A three-helix minibinder on a polyhydroxyalkanoic acid system protein

The target, a polyhydroxyalkanoic acid system protein from Planctomycetota, has just one tyrosine, and it lies inside the site studied here. The sequence shown may be a single domain of the protein.

Target: MKKLEVRVPHELDREEMRRRINDGLEKARAEYGATVGPIQSHWEAEDRIRIMLTVMGMQFNGQIENMGKELVVQLDLPGMASLFASKIQSGIQERLGGLVGSQQA

Starting binder, 94 residues: NQEEKDEETYIALVAMAAINAVVQIIVEILFGDLPPSSKELRRRIIDFLLEFYEEILKEFEKAIKEIKSKKIKKKLKELYEILKKEYEKLKKKQ

The two are predicted to dock like this:
């Protein structure tokens, strides 16, 4: 199974980051709930949340982990969605290069 | 056979649209309430997603014209309208 990984720098403390992620999930459920299936989430550890969603009949499994100064975002790509992994990764990386140097985030 | 080929085309297009939508949702989860220093990062990622959306919509339009199966063509048309609305909504936020 192919994965996307993106690293996002931040300067928030653990509690604030956790609160923002939870708030973002609630906003996403309200905004996308009619378009996608239920957005499921659970905190596996204090700093790691697993997010599961079904889009257009395809189940995606993602993980966001707060490493202190950055978030590591991973997305497991099911079935034929894995064919587009490199395009998405490269497209995001190219647009981020000017802001954060050579880091993906 | 042609019905199997039409179904494979449909599944590939759905996968293409689905991954873009998932990435969009994750971006909104992470960046919906981020500090000003992260606004440019969000903007650049959304710019890519919009470009990819445009490519997806063009591929749907092409498939709708070329697909022989009425059932699959109807499914493509219905999904195309949903995607077009989501694209316009995302573009408006940008």
């Amino acid at each position: 199974m192919k994965k996307l990984e993106v690293r996002v720098p931040h300067e928030l403390d653990r509690e604030e980051m956790r609160r923002r992620i939870n708030d973002g999930l609630e906003k996403a459920r309200a905004e996308y709930g009619a378009t996608v299936g239920p957005i499921q989430s659970h905190w596996e550890a204090e700093d790691r949340i697993r997010i599961m969603l079904t889009v257009m009949g395809m189940q995606f499994n993602g993980q966001i982990e707060n490493m202190g100064k950055e978030l590591v975002v991973q997305l497991d790509l099911p079935g034929m969605a894995s064919l587009f992994a490199s395009k998405i990764q490269s497209g995001i990386q190219e647009r981020l290069g000017g802001l954060v140097g050579s880091q993906q985030a | 056979n042609q019905e199997e080929k039409d179904e494979e085309t449909y599944i590939a297009l759905v996968a293409m649209a689905a991954i873009n939508a998932v990435v969009q949702i994750i971006v909104e989860i992470l960046f919906g309430d981020l500090p000003p220093s992260s606004k440019e990062l969000r903007r650049r990622i959304i710019d890519f997603l919009l470009e990819f959306y445009e490519e997806i919509l063009k591929e749907f339009e092409k498939a709708i014209k070329e697909i022989k199966s009425k059932k699959i063509k109807k499914k493509l048309k219905e999904l195309y309208e949903i995607l077009k609305k989501e694209y316009e909504k995302l573009k408006k936020k940008q």

That tyrosine is Y32, on a target helix. Around it the site is mostly greasy: strand residues such as V55, M58, F60, L75 and L77, the loop residue M56, and helix residues M80, F84, I88 and I92. Charge sits at the edges, with R20, E31, K87 and R95. In the starting binder, helix 1 covers most of the greasy surface and reaches Y32 through Q24, I25 and E28. Helix 2 lies along I88, I92 and R95, while helix 3 adds only L79 and K93. Nothing here was tested at the bench: the structures and the effects on binding alike are a model's predictions.

Trial 1. The substitutions are I19T/A21R/E28Q, all on binder helix 1. I19 sits against target F60, L77 and I88, A21 only grazes V55, and E28 lies on Y32. As for I19T/A21R/E28Q, the binder ends up, by prediction, binding about as well as before, so the baseline stays as it was. T19 keeps only I88, but R21 now rests on V55, and Q28 touches K27, A28 and Y32. These gains may offset the smaller, more polar side chain at 19.

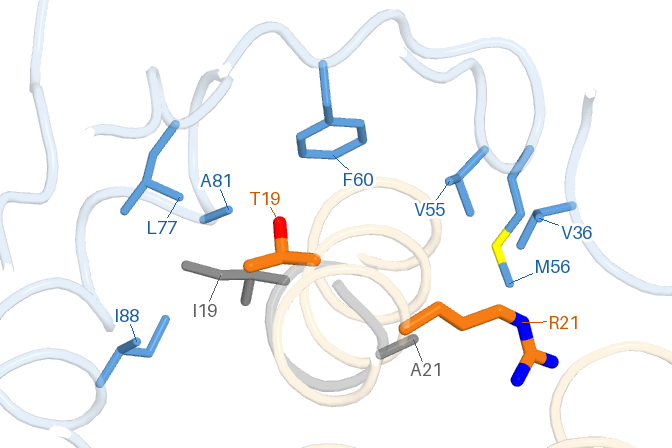
Close-up of I19T and A21R, with the old side chains gray, the new ones orange and target residues blue, among them V55, F60, L77 and I88. Here and below, any dashes link polar atoms that lie close in one sampled model; some don't hold up in repeat predictions, and the text doesn't count them.

Trial 2. A15E/I26D/L79I changes two helix 1 residues and one on helix 3. A15 nestles against target M58, M80 and A81, I26 against L75, and L79 against M56. The A15E/I26D/L79I variant is predicted to lose a great deal of affinity, and the baseline is kept. E15 holds the same three neighbors and even hydrogen-bonds to the backbone of M80 and A81, while D26 and I79 make only marginal contact. Two acids placed on a greasy surface are the likely problem, though the trial cannot separate them.

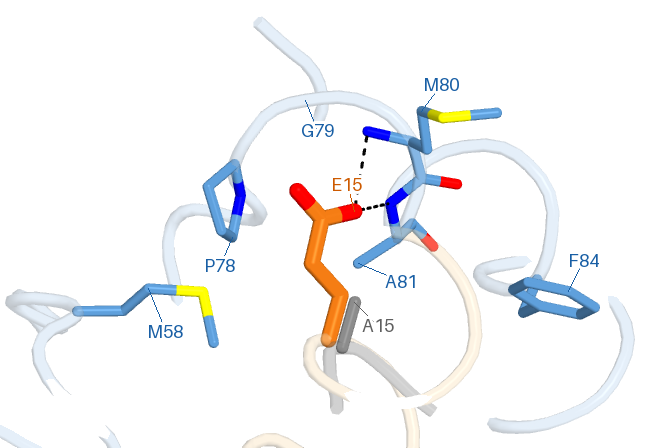
Close-up of A15E, with target residues M58, M80, A81 and F84 drawn.

Trial 3. Here the substitutions are A15L/I29W/L41M. A15 again faces M58, M80 and A81. I29, further along helix 1, lies on target G24, L25 and A28, and L41 on helix 2 meets L96. Modelled with the target, the A15L/I29W/L41M variant is seemingly a much weaker binder, and it is set aside. The model finds no trustworthy placement for this complex, so there are no new contacts to read. Added bulk at 15 and 29 may be too much for the space available, but that is only an inference.

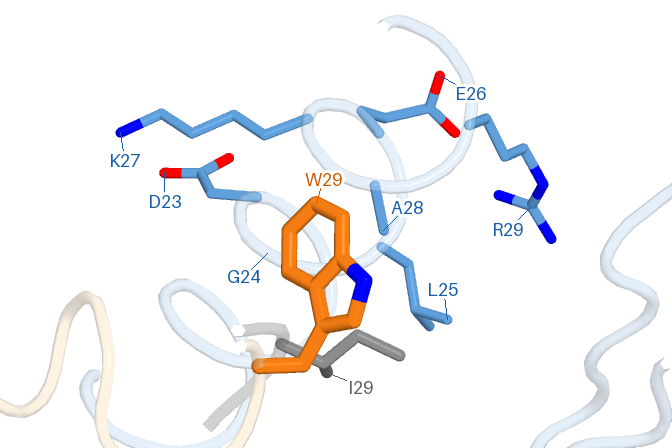
Close-up of I29W, the variant laid onto the earlier design's pose, with target residues G24, L25, K27 and A28 drawn.

Trial 4. L41I/D47S/F48Y stays on binder helix 2. L41 touches target L96, D47 only grazes R95, and F48 spreads over I88, G91, I92 and R95. Predicted affinity for the target after L41I/D47S/F48Y: unchanged, with the baseline still in place. I41 reaches P9, L96 and L99, and S47 hydrogen-bonds to R95. Y48 gives up I92 but hydrogen-bonds to the backbone of K87. Tyrosine keeps the aromatic ring, which probably explains why it is tolerated at 48.

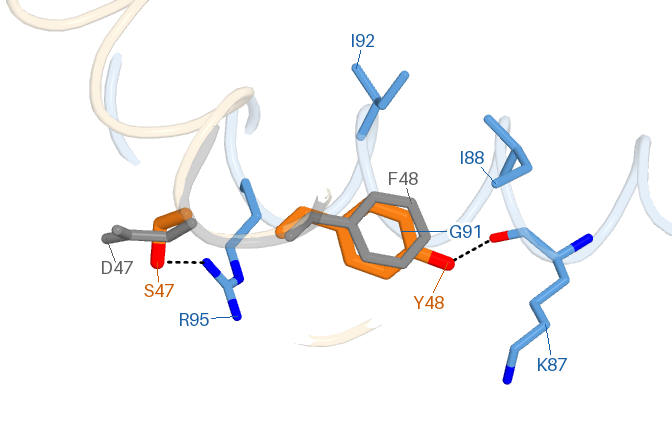
Close-up of F48Y and D47S, with target residues K87, I88, G91, I92 and R95 drawn.

Trial 5. I19A/D33E/I45Q touches three separate regions. I19 contacts target F60, L77 and I88. D33, in the loop after helix 1, forms a salt bridge with R20, and its backbone hydrogen-bonds there too, although D23 sits nearby with the same charge. I45 on helix 2 meets I92 and L96. When I19A/D33E/I45Q is introduced into the baseline, binding is predicted to hold steady, and the baseline does not move. A19 keeps I88 and gains F84, E33 loses R20 and lies against D23, and Q45 hydrogen-bonds to R95. New contacts from V23 to I88 and G91 may help make up the difference.

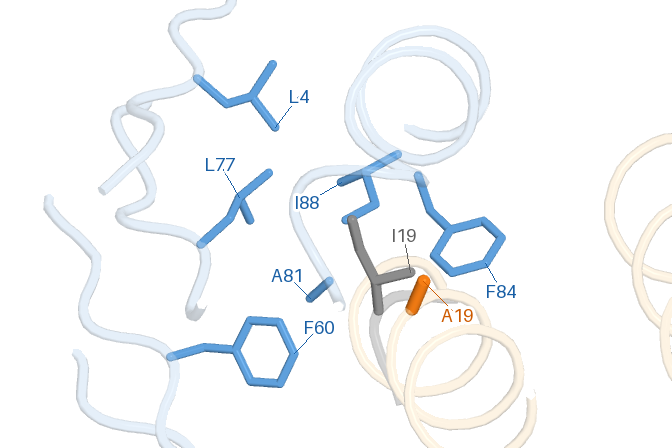
Close-up of I19A, with target residues F60, L77, F84 and I88 drawn.

Trial 6. A18H/A21L/I29M enlarges two alanines on helix 1 and exchanges one greasy side chain for another. A18 fits against target V55, M56 and F60, A21 only brushes V55, and I29 covers G24, L25 and A28. As for A18H/A21L/I29M, the binder ends up binding far worse in the prediction, and the baseline stands. H18 keeps its neighbors, adds M58 and hydrogen-bonds to the backbone of V55. L21 now sits firmly on V55, and M29 swaps A28 for I51. These contacts do not explain so large a drop, though crowding from the bigger side chains is possible.

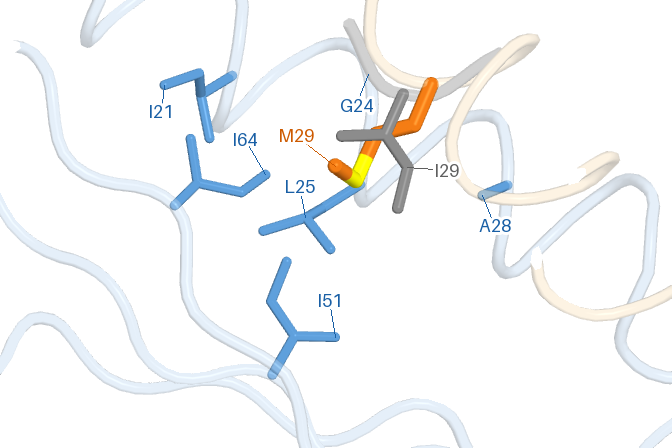
Close-up of I29M, with target residues G24, L25, A28 and I51 drawn.

Trial 7. The substitutions are F31L/L79R/K93F. F31, near the end of helix 1, lies on target V8. On helix 3, L79 meets M56 and K93 forms a salt bridge with E31. The F31L/L79R/K93F variant is predicted to lose much of its affinity, and it is not carried forward. L31 scarcely reaches V8, R79 still touches M56, and F93 has no lasting partner on the target. The lost charge pair with E31 is one plausible cost, but the three changes cannot be told apart.

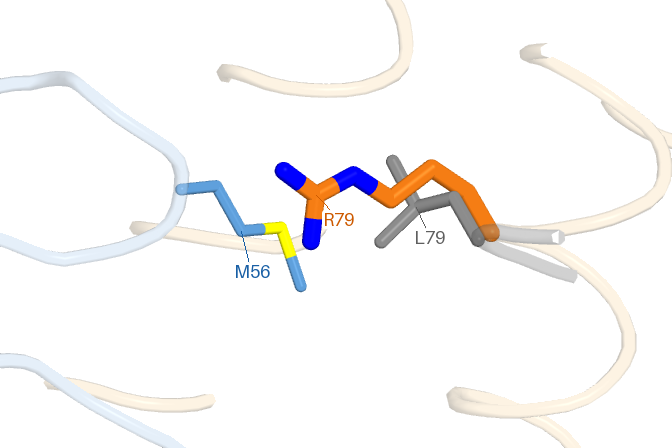
Close-up of L79R, with target residue M56 drawn.

Trial 8. V22A is a single substitution in the middle of helix 1, where V22 touches target L53, V55, F60 and L75. Modelled with the target, the V22A variant is seemingly a stronger binder, and it becomes the baseline. A22 itself keeps only F60. Elsewhere, I25 gains L53 and I29 gains I51, while I26 lets go of L75. A smaller side chain may let its neighbors settle closer, but the contact list alone does not settle the matter.

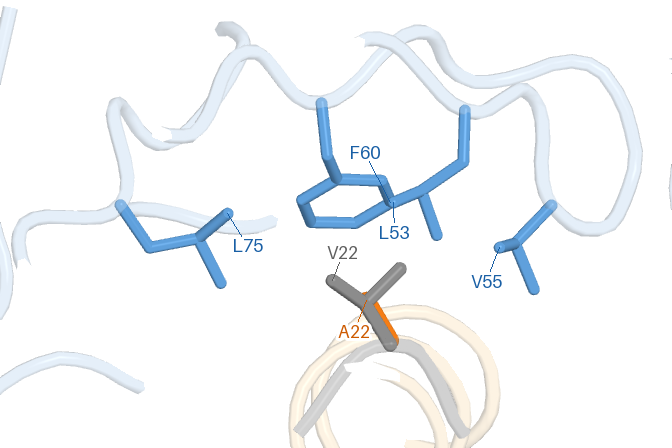
Close-up of V22A, with target residues L53, V55, F60 and L75 drawn.

Trial 9. On the A22 baseline, A15E/M16Q/Q24K adds polarity and charge along helix 1. A15 now touches target M58, M80 and F84, M16 lies on F84, and Q24 hydrogen-bonds to Y32. Predicted affinity for the target after A15E/M16Q/Q24K: greatly reduced, so the baseline is retained. E15 hydrogen-bonds to the backbone of A81, Q16 still meets F84, and K24 still bonds to Y32. Since most contacts survive, the likelier cost is burying polar and charged groups among greasy ones.

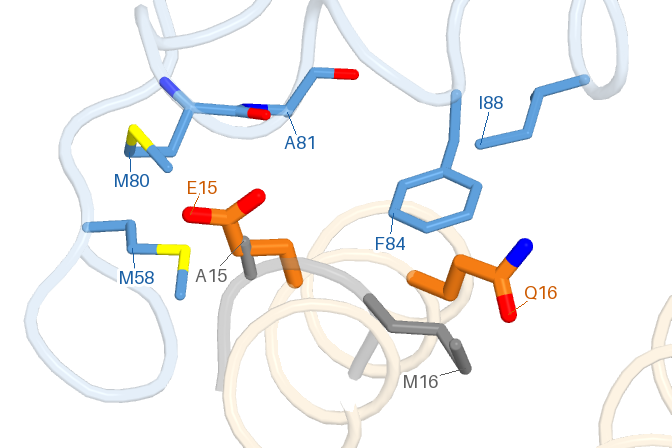
Close-up of A15E and M16Q, with target residues M58, M80, A81 and F84 drawn.

Trial 10. A15V/R44D/F48E combines one change on helix 1 with two on helix 2. A15 faces target M58, M80 and F84. R44 lies on R95 and L99 and hydrogen-bonds to the backbone of R95, and F48 covers I88, G91, I92 and R95. When A15V/R44D/F48E is introduced into the baseline, binding is predicted to decline sharply, and the baseline is unchanged. V15 touches M58 and A81, D44 barely meets L99, and E48 forms a salt bridge with R95. That one charge pair probably does not repay the greasy contacts lost at I88 and I92.

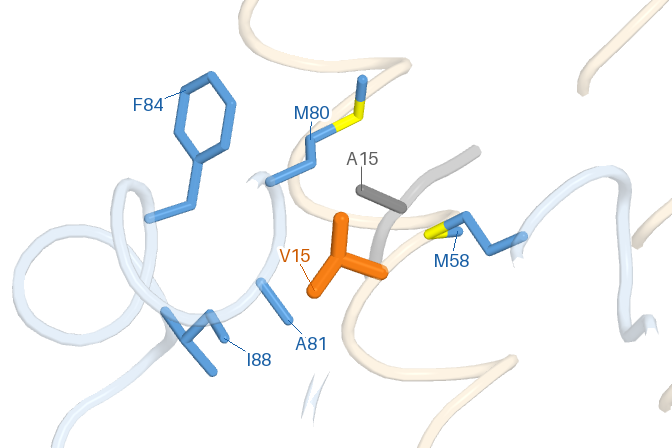
Close-up of A15V, with target residues M58, M80, A81 and F84 drawn.

Trial 11. F52L stands alone on helix 2, where F52 rests on target K87 and I88. As for F52L, the binder ends up, by prediction, binding about as well as before, and the baseline keeps F52. L52 holds K87 and trades I88 for F84, while V23 picks up I88. Leucine is smaller but still greasy, which may be all this position requires.

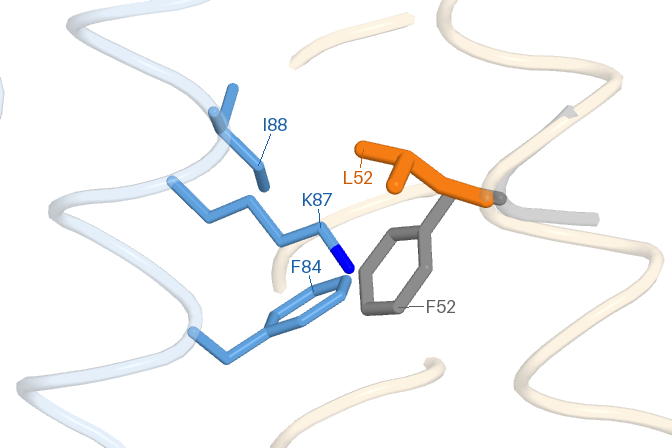
Close-up of F52L, with target residues F84, K87 and I88 drawn.

Trial 12. K5A/K89E/K93L removes three lysines. K5 on helix 1 has no steady target contact, whereas K89 and K93 on helix 3 both form salt bridges with target E31. The K5A/K89E/K93L variant is predicted to lose a large share of its affinity, and the baseline remains. None of the three new residues makes a steady target contact, and Q24 loses its hydrogen bond to Y32. Losing both positive partners of E31 is a reasonable explanation, with K89E also placing a like charge on that side.

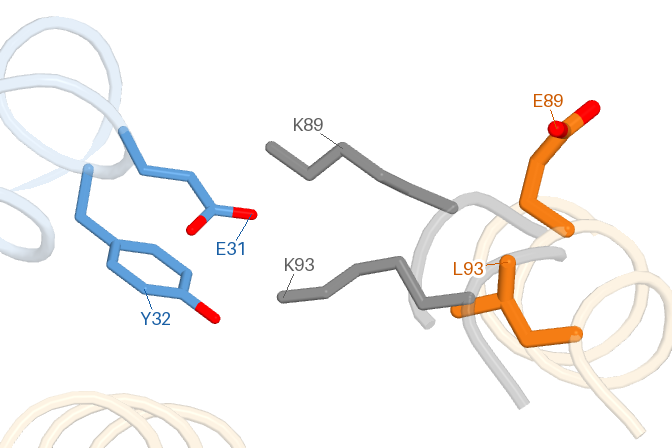
Close-up of K93L and K89E, with target residues E31 and Y32 drawn.

Trial 13. I19Q/I25V/F48V alters three greasy positions. I19 sits on target F60, L77 and I88, I25 on Y32, V36 and L53, and F48 on I88, G91, I92 and R95. Modelled with the target, the I19Q/I25V/F48V variant is seemingly a far weaker binder, and the baseline holds. Q19 keeps all three neighbors and V25 loses only V36, but V48 is left with R95 alone. The shrunken side chain at 48 is the clearest loss of contact, though the polar one at 19 may contribute.

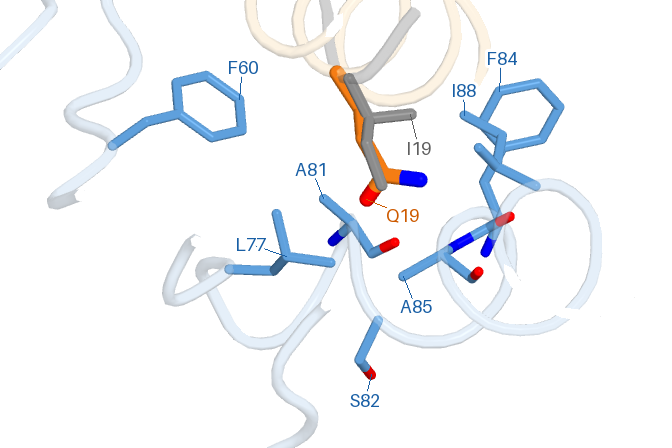
Close-up of I19Q, with target residues F60, L77, F84 and I88 drawn.

Trial 14. T9I is a single substitution near the start of helix 1, at a residue with no steady contact to the target. Predicted affinity for the target after T9I: unchanged, and the baseline stays with T9. I9 finds no target partner either, which fits the flat result.

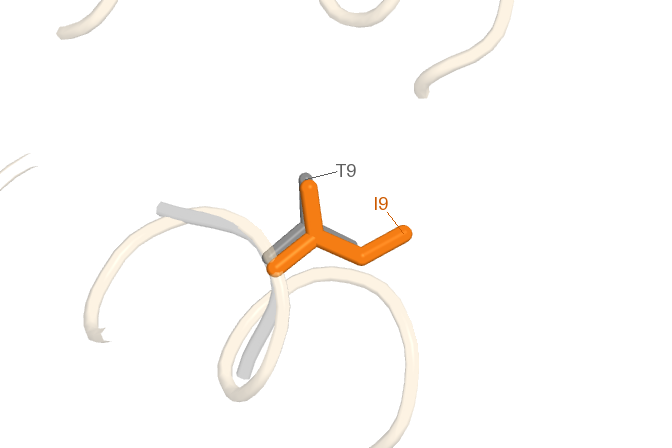
Close-up of T9I, where no target residue is close enough to be drawn.

Trial 15. Y10F, one position along, removes a hydroxyl group from a side chain that also lacks a steady target contact. When Y10F is introduced into the baseline, binding is predicted to hold steady, and Y10 remains. F10 likewise touches nothing on the target in this pose, so little change is to be expected.

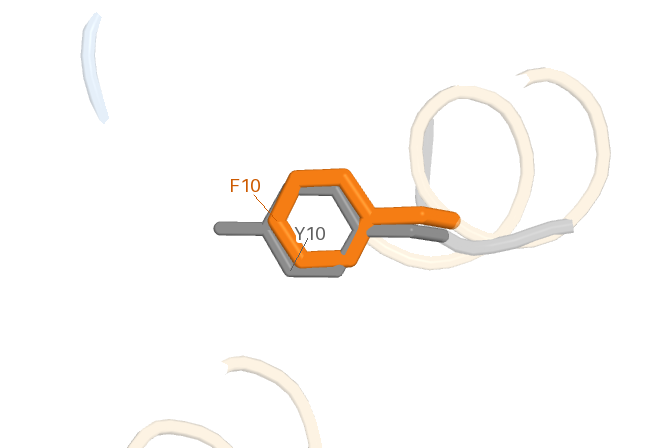
Close-up of Y10F, where no target residue is close enough to be drawn.

Trial 16. I82Y is on helix 3, where I82 has no steady contact with the target. As for I82Y, the binder ends up binding about as well as before in the prediction, and the baseline is left alone. Y82 reaches target T35, but the neighboring L83 lets go of M56. One contact gained for one lost may explain the balance.

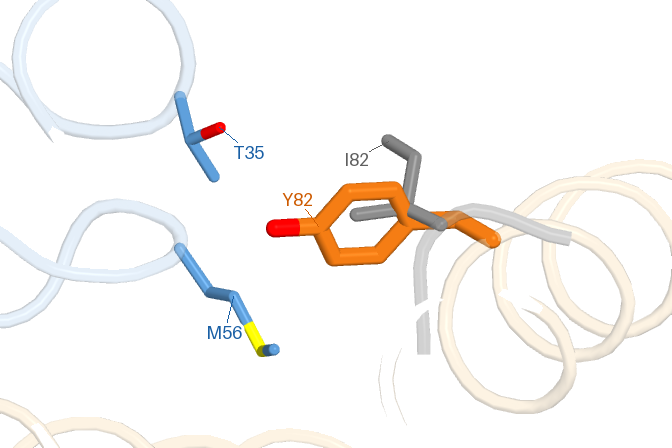
Close-up of I82Y, with target residues T35 and M56 drawn.

Trial 17. I19V/I25A/E51P trims two helix 1 side chains and places a proline in helix 2. I19 contacts target F60, L77 and I88, I25 contacts Y32, V36 and L53, and E51 forms a salt bridge with R95. The I19V/I25A/E51P variant is predicted to lose affinity heavily, and the baseline is kept. The model cannot place this complex with any certainty, so its contacts explain nothing. Proline disfavors a helix interior and carries no charge for R95, which makes it a suspect but not a proven cause.

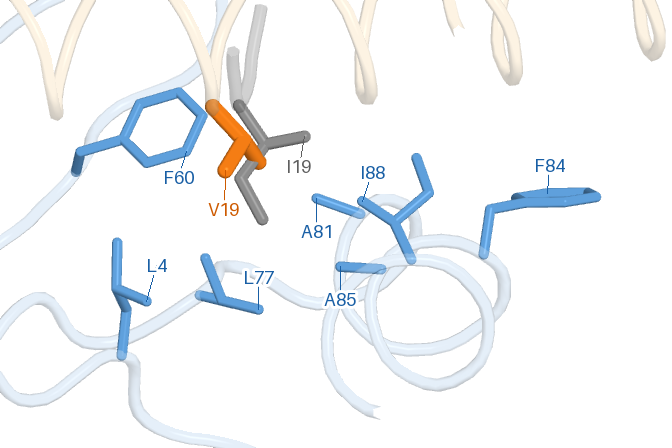
Close-up of I19V, with target residues F60, L77, F84 and I88 drawn.

Trial 18. Y10F/A22V/S38A revisits two helix 1 positions and adds one in the loop before helix 2. Y10 has no steady target contact, A22 touches F60, and S38 just grazes P9. Modelled with the target, the Y10F/A22V/S38A variant is seemingly a stronger binder, and it becomes the baseline. The whole pose shifts. F10 now lies on M56 and M58, V22 on L75, and I11 gains M58 and P78, while A15 gives up M58 and M80. A38 touches nothing. An aromatic ring without its hydroxyl suits the two methionines, but Y10F alone changed nothing, so the gain belongs to the combination.

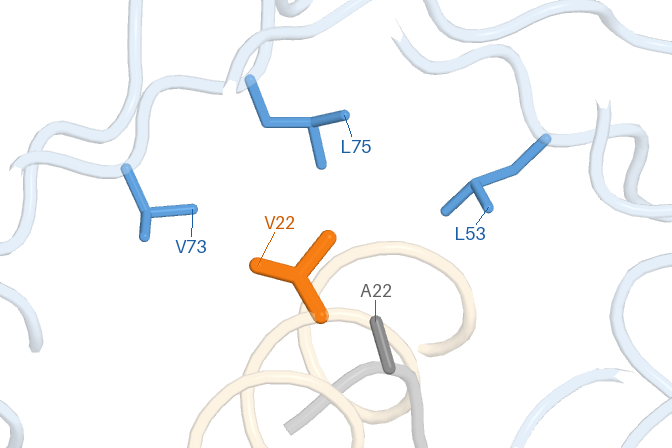
Close-up of A22V, the old binder laid onto the new pose, with target residues L53, V73 and L75 drawn.

This is the overall best design, and it is predicted to bind far better than the starting one. Because V22 has returned, it differs from the start only by Y10F and S38A.

Final binder: NQEEKDEETFIALVAMAAINAVVQIIVEILFGDLPPSAKELRRRIIDFLLEFYEEILKEFEKAIKEIKSKKIKKKLKELYEILKKEYEKLKKKQ

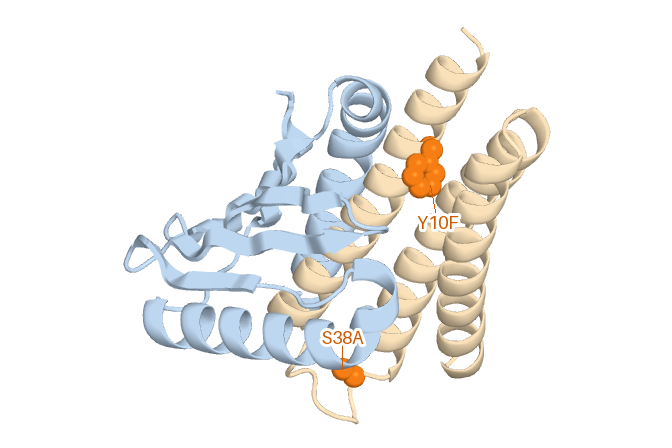
The whole final complex, with the target pale blue, the binder pale orange and the side chains that differ from the start shown as orange spheres.

What this target wants, as far as the predictions go, is a greasy helix 1 with charge kept to the rim. In the final model, F10, I11 and V14 cover M56 and M58, I19 meets L4, L77 and F84, I26 reaches V6, V73 and L96, and F31 lies on L99 and V100. Position 15 favors a small alanine: glutamate, leucine and valine there all came with large predicted losses, though always alongside other changes. Position 19 is more forgiving, since threonine and alanine were tolerated in combinations, while glutamine and valine appeared only in sets that failed badly. Position 22 accepts alanine or valine, and which is better seems to depend on the pose.

On helix 2, the predictions favor an aromatic at 48, where tyrosine was tolerated but glutamate and valine came with heavy losses. Position 52 needs only a greasy side chain, phenylalanine or leucine. An acid at 51 suits R95, and D33 pairs with R19 and R20, although D33E was tolerated in company. Lysines at 89 and 93 can answer E31. Replacing K93 twice accompanied a large loss, yet the final model does not show that contact, so the lesson is tentative. The predictions advise against acids within the methionine-rich patch, extra bulk at 15 and proline within helix 2, with the reminder that most of these warnings come from edits made together.